Researcher: The target is the acyl carrier protein of Eubacterium cellulosolvens: MLDTLQKIVAEILRLDYREVLPESTFFCDLGADSLDLYQIMIRVGEQFHIAISSEEFERVTTVSDVVDLIQKEVN

The starting nanobody, numbered sequentially along its chain, is: EVQLVESGGGLVQPGGSLRLSCAASGRTSSIKYMGWYRQAPGKGRELVAGIVASNDLKGYADSVKGRFTISRDNAKNTLYLQMNSLRPEDTAVYYCAFQSSVGLLSRPEEWDYWGQGTLVTVSS

Folding the sequences together gives this model.
């Protein structure tokens, strides 16, 4: 699951997926803007078949926050 | 097939407001993503705001966040962009776009249906 998430993030942000670490912040560390994060969360919702609420989207800061979201909803 | 027609553009002074409308017709049941793009003279098209059809999750470009609001009516065949506190740099042709497939929202070529565009000019 983390490997798939890393590839999604890397594709949208045009990074090498190995540069995407669980502790990375989207805005500061990875250089994402608001639309980049929006696109990432849409793709995550589709890839993992989860519905992401506005509140959940607003709280996302790091890659690990998204991992936690996926694990909570998939399980 | 989906057809999109924008309206609501015009000339407005800085600090002013406009509301853009995008009337959709045809088979919209397969549409997953809707959005507003803009294209300033000599620039590429850029996504300004998006909304997910299934749950209304909204996203905005940083340059318009807090000033623009994307929405749609109960019929879900009309998409809106409320533009407040307009600035000269908001001057562009605004396009609505609809997408039925998974793709990158920031890539104009990934969107299936486009309107003809409506011009917004912000000038004193």
């Amino acid at each position: 699951m983390l490997d798939t998430l890393q590839k999604i993030v890397a594709e949208i942000l045009r990074l090498d997926y190995r540069e995407v670490l669980p502790e990375s912040t989207f805005f500061c560390d990875l250089g994402a803007d608001s639309l980049d994060l929006y696109q990432i969360m849409i793709r995550v919702g589709e890839q993992f078949h989860i519905a992401i609420s506005s509140e959940e989207f607003e709280r996302v800061t790091t890659v690990s926050d998204v991992v936690d979201l996926i694990q909570k909803e998939v399980n | 097939e989906v057809q999109l027609v924008e309206s609501g553009g015009g000339l407005v002074q800085p600090g002013g407001s406009l509301r853009l409308s995008c009337a959709a017709s045809g088979r919209t049941s397969s549409i997953k993503y809707m959005g507003w793009y803009r294209q300033a003279p000599g620039k590429g098209r850029e996504l300004v705001a998006g909304i997910v059809a299934s749950n209304d999750l909204k996203g905005y470009a940083d340059s318009v966040k807090g000033r623009f609001t994307i929405s749609r009516d109960n019929a879900k065949n009309t998409l809106y962009l409320q533009m407040n506190s307009l600035r000269p740099e908001d001057t562009a042709v605004y396009y609505c776009a609809f997408q039925s497939s998974v793709g990158l929202l920031s890539r104009p070529e990934e969107w299936d249906y486009w309107g003809q565009g409506t011009l917004v000019t912000v000038s004193s």

Modeller: Every structure and every effect on binding here is predicted by computation, not measured.

Researcher: What happens with K58M and L105E in the binder?

Modeller: That mutant scores about level with the starting design, which remains the parent. In CDR3, L105 lies against target Y38 and Q39, while E105 instead forms a salt bridge with target R43. Binder L104 takes over the packing on Y38 and a backbone hydrogen bond to Q39, so gains and losses may cancel. Position 58 in CDR2 only grazes the target either way.

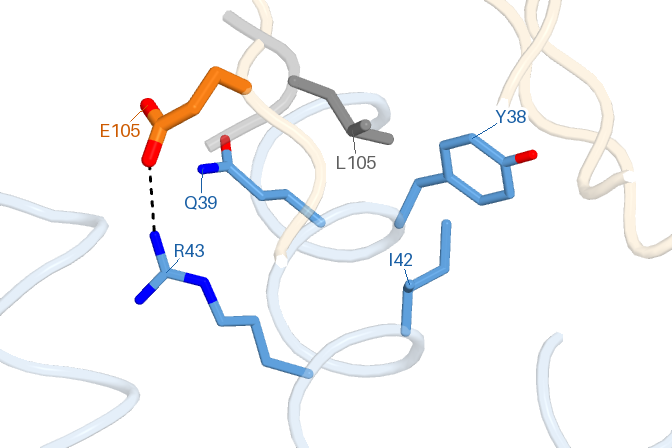
Binder L105E beside target Y38, Q39 and R43, with the old side chain gray, the new one orange and target residues blue. Throughout, dashed lines are the polar contacts of just the one model drawn; the text goes by what most predictions agree on, which may be fewer bonds.

Researcher: How about V52Q with S106R?

Modeller: This pair scores above the parent and is carried forward. S106 hydrogen-bonds to target Q39, whereas the longer, positive arginine forms salt bridges with target D33 and D36 and rests on L35. Q52 keeps valine's contact with target I42 and adds a backbone hydrogen bond with Y38. Binder N55 also gains a bond to the backbone of target I52, though binder I51 and L57 each lose a contact. Charge pairing plausibly helps, but this mutant cannot separate the two replacements.

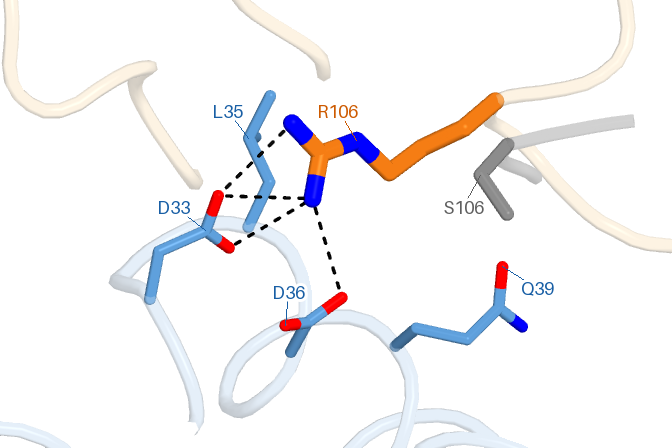
Binder S106R with target D33, L35, D36 and Q39.

Researcher: And L104A together with R106S?

Modeller: It scores below the parent. Leucine and alanine at 104 both make only glancing contact, while serine at 106 gives up the salt bridges and the packing on target L35. That loss is the likelier cause.

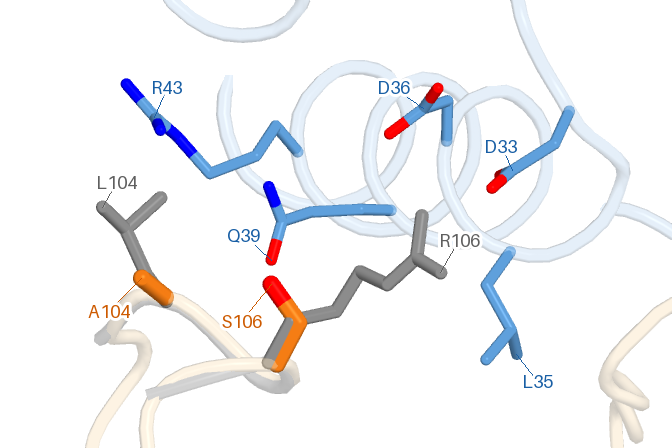
Binder R106S and L104A with target D33, L35, D36, Q39 and R43.

Researcher: What does K58M do alone?

Modeller: The mutant scores about the same as the parent and is not kept. Lysine and methionine both merely brush target Y38 and F57, so the charge here seems unimportant.

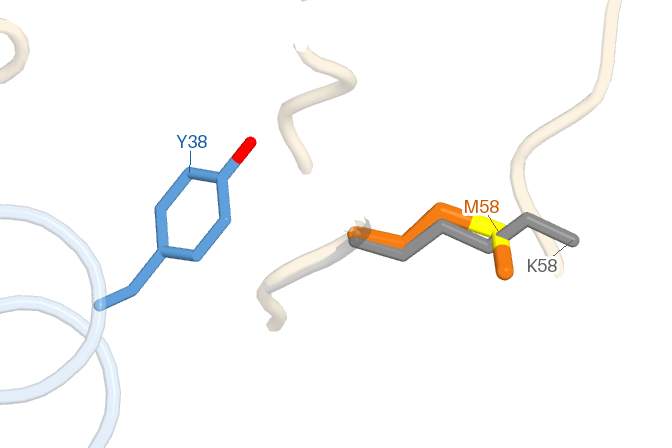
Binder K58M near target Y38.

Researcher: And K58Y?

Modeller: Tyrosine scores below the parent. Its ring skims the same target residues, plus S54, and these faint contacts do not explain the drop.

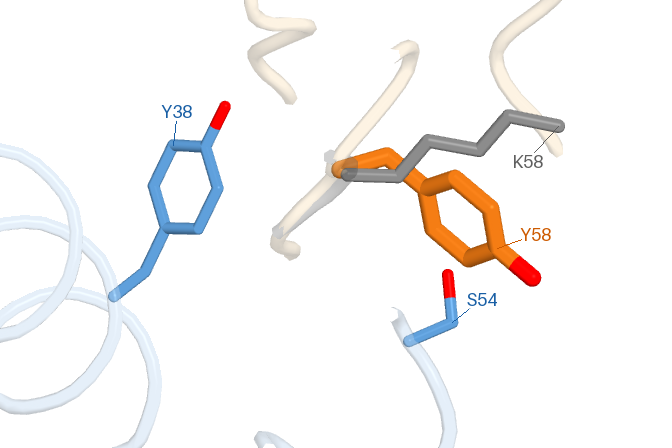
Binder K58Y near target Y38 and S54.

Researcher: What about G103F in CDR3?

Modeller: That scores far below the parent. Glycine hardly reaches target Q39, whereas phenylalanine settles against target A51 and S53, and the binder shifts position. The loop may need glycine's small size or flexibility to sit as before.

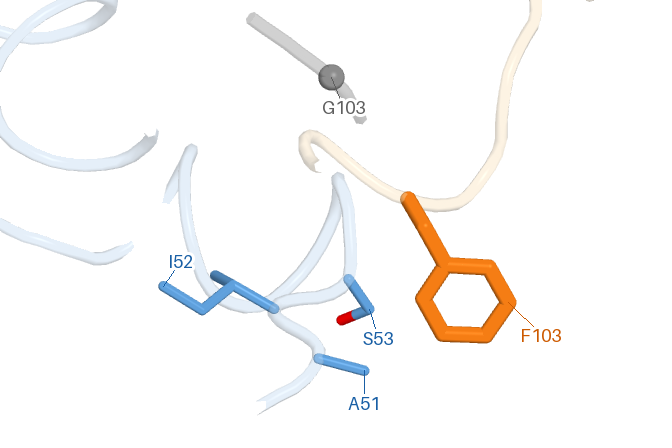
Binder G103F with target A51, I52 and S53, the old binder laid onto the new pose.

Researcher: How do L105V and R106P fare together?

Modeller: They score far below the parent. The shorter valine loses leucine's hold on target Y38 and Q39. Proline touches Q39 but cannot pair with target D33 and D36, and both position 106 and binder A61 lose their packing on target L35. Proline may also constrain the loop, though neither replacement is isolated.

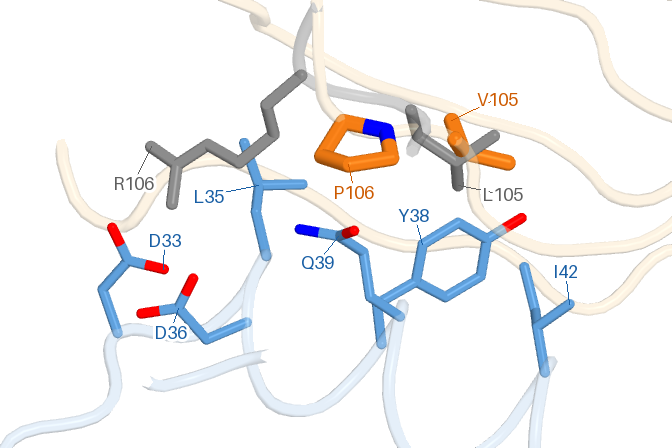
Binder R106P and L105V with target D33, L35, D36, Y38 and Q39.

Researcher: What does Q99K give?

Modeller: It scores above the parent and takes its place. Neither side chain at this CDR3 position touches the target steadily. Elsewhere, binder L57 gains packing on target S54, and binder D62 on target S34, so the effect may be indirect.

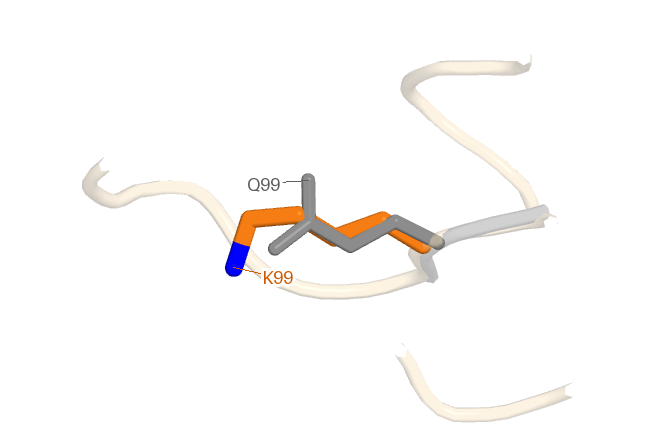
Binder Q99K, with no target residue close enough to draw.

Researcher: And K58M on this parent?

Modeller: The two score about level, so the parent stays. Position 58 still only skirts target Y38 and F57. Binder D62 loses its packing on target S34, suggesting that this contact matters little.

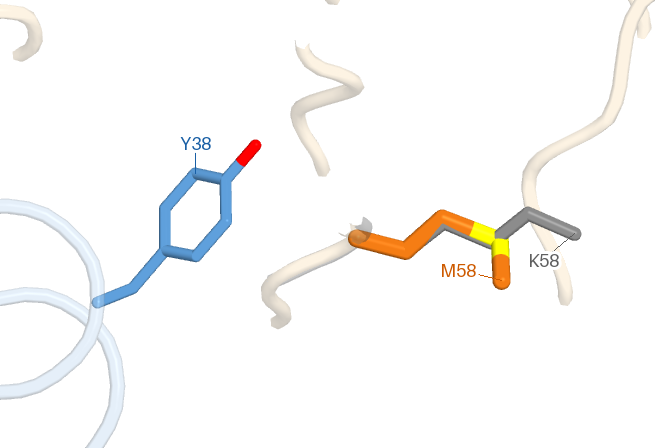
Binder K58M beside target Y38.

Researcher: What about Y33D with R106D?

Modeller: This mutant scores below the parent. Binder Y33, in CDR1, leans on target I42 and hydrogen-bonds to E46; aspartate loses both and puts a negative charge near that glutamate. Likewise, D106 trades the salt bridges for a like charge near target D36. Repulsion and lost packing could contribute at either site.

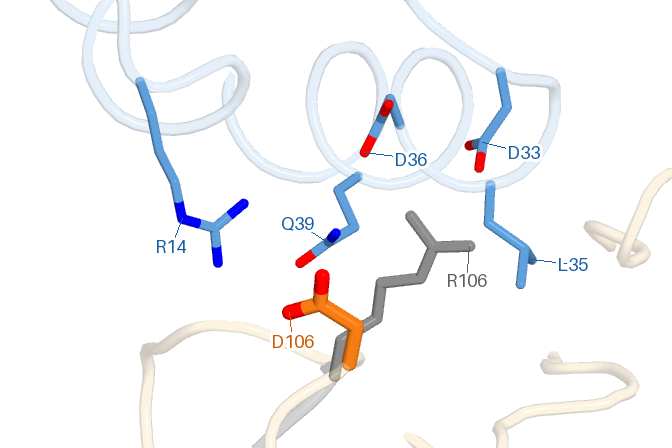
Binder R106D with target R14, D33, L35, D36 and Q39.

Researcher: And R106M by itself?

Modeller: Methionine scores below the parent. It preserves the packing on target L35 and lies against Q39, but loses the salt bridges and the backbone hydrogen bond to Q39 that R106 makes in this parent. As a single replacement, it suggests that a long nonpolar chain is not enough beside this acidic patch.

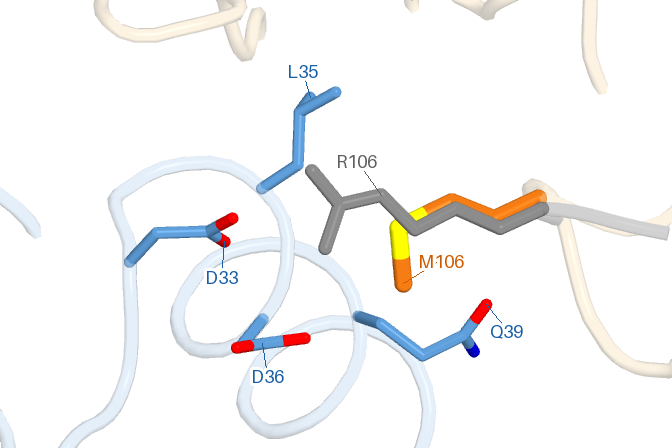
Binder R106M with target D33, L35, D36 and Q39.

Researcher: How does Y33K with Q52F turn out?

Modeller: It scores far below the parent. The original Y33 and Q52 both meet target I42, with hydrogen bonds to target E46 and Y38 respectively. The mutant cannot be placed reliably on the target, so there are no new contacts to interpret.

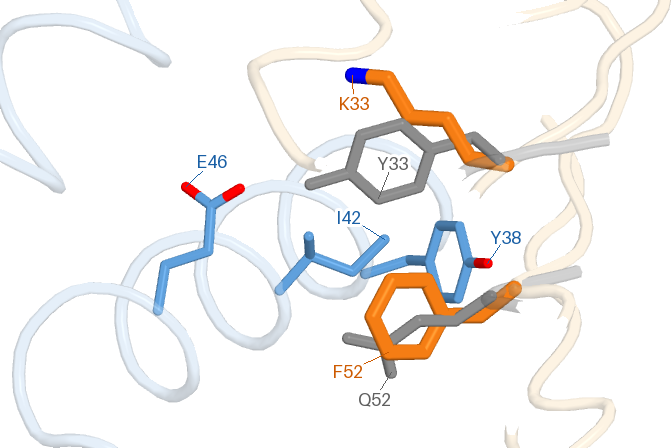
Binder Q52F and Y33K with target Y38, I42 and E46.

Researcher: What about G59R in CDR2?

Modeller: This one also scores far below the parent, and its binding position is uncertain. G59 sits just within reach of target L35 and Y38, so there may be no room for a bulky, charged side chain.

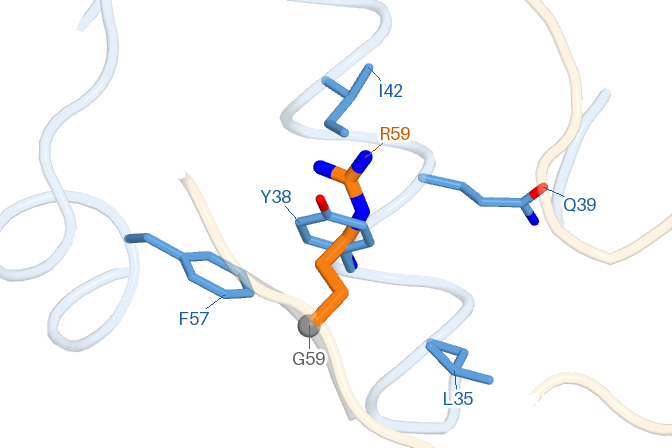
Binder G59R laid onto the earlier design's pose, with target L35, Y38, Q39, I42 and F57.

Researcher: What does L105E do on its own?

Modeller: It scores above the parent and is carried forward. Glutamate exchanges leucine's contacts with target Y38 and Q39 for a salt bridge to R43. Binder L104 picks up packing on Y38 and a backbone bond to Q39, and binder L57 reaches target I42, while binder V102 leaves target E46. The earlier pairing with K58M shows no gain, so the benefit seems to depend on the surrounding sequence.

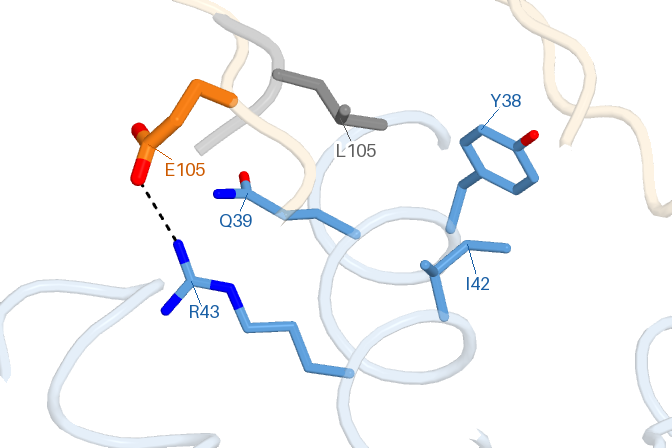
Binder L105E with target Y38, Q39, I42 and R43.

Researcher: And E105K?

Modeller: Lysine scores about even with the parent, which keeps its glutamate. The bridge to target R43 disappears, and K105 only brushes target Q39. Since reversing the charge makes so little difference, the bridge probably does not explain the preceding gain; the rearranged neighbouring contacts may matter more.

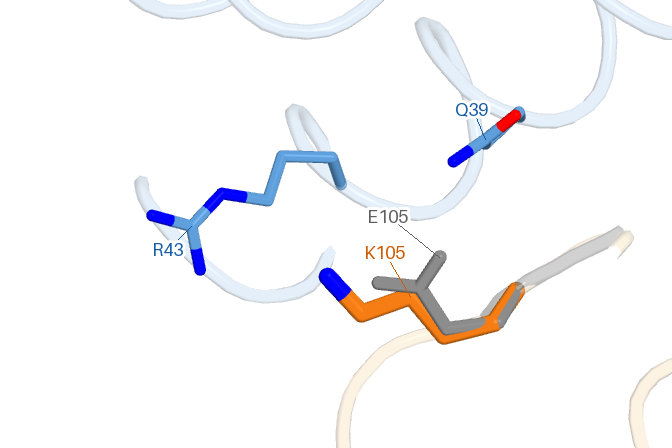
Binder E105K with target Q39 and R43.

Researcher: What about Q52Y with R106N?

Modeller: The pair scores far below the parent. Y52 retains glutamine's contacts and adds packing and a hydrogen bond with target E46, but binder Y33 loses its own bond to E46, and binder N55 lets go of target A51 and I52. N106 hydrogen-bonds with target D36 and Q39, without the salt bridges or the packing on L35. The new contacts apparently fail to compensate, and either replacement could be responsible.

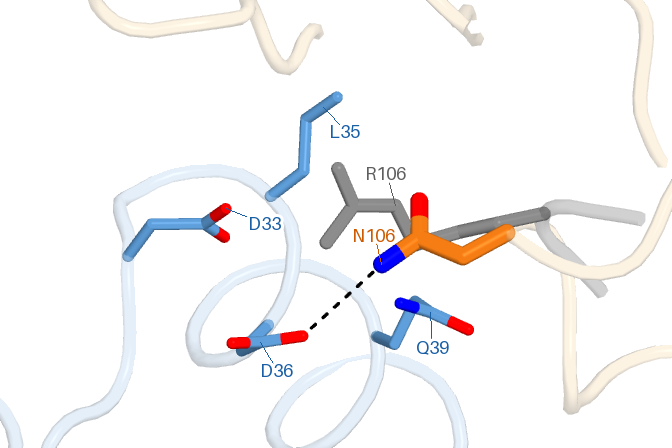
Binder R106N with target D33, L35, D36 and Q39.

Researcher: Which design comes out best overall?

Modeller: The one carrying V52Q, Q99K, L105E and S106R, which scores far above the start and has a confidently predicted interface: EVQLVESGGGLVQPGGSLRLSCAASGRTSSIKYMGWYRQAPGKGRELVAGIQASNDLKGYADSVKGRFTISRDNAKNTLYLQMNSLRPEDTAVYYCAFKSSVGLERRPEEWDYWGQGTLVTVSS

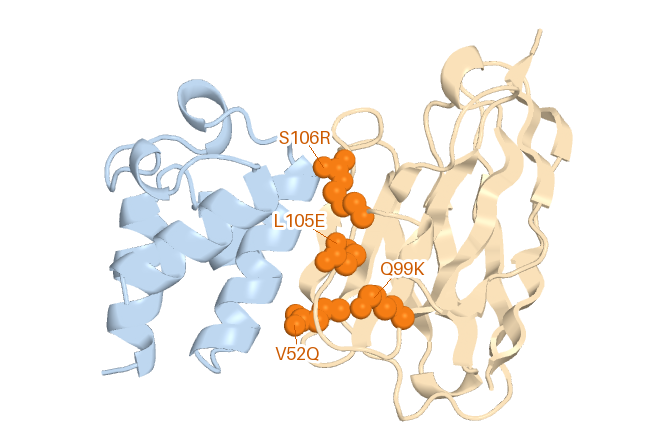
The whole final complex, target pale blue and binder pale orange, with side chains that differ from the start as orange spheres.

Researcher: What does this target want from a binder?

Modeller: The predictions favor arginine at binder 106, pairing with target D33 and D36 while covering L35. Around target Y38 and I42, they favor packing combined with hydrogen bonds, supplied by binder Y33, Q52, L57 and L104, with Y33 also bonding to target E46. Binder N55 holds the target loop at A51 and I52. From the framework, L47 and A61 cover target L35, while D62 and K65 bond to target S34.

They also favor lysine at binder 99, for unclear reasons, and glutamate or lysine at 105 in the final setting. Position 58 accepts lysine or methionine better than tyrosine. They disfavor bulky replacements for binder G59 and G103, losing the positive charge at 106 and, judging from a paired change, acidic side chains facing target D36 and E46.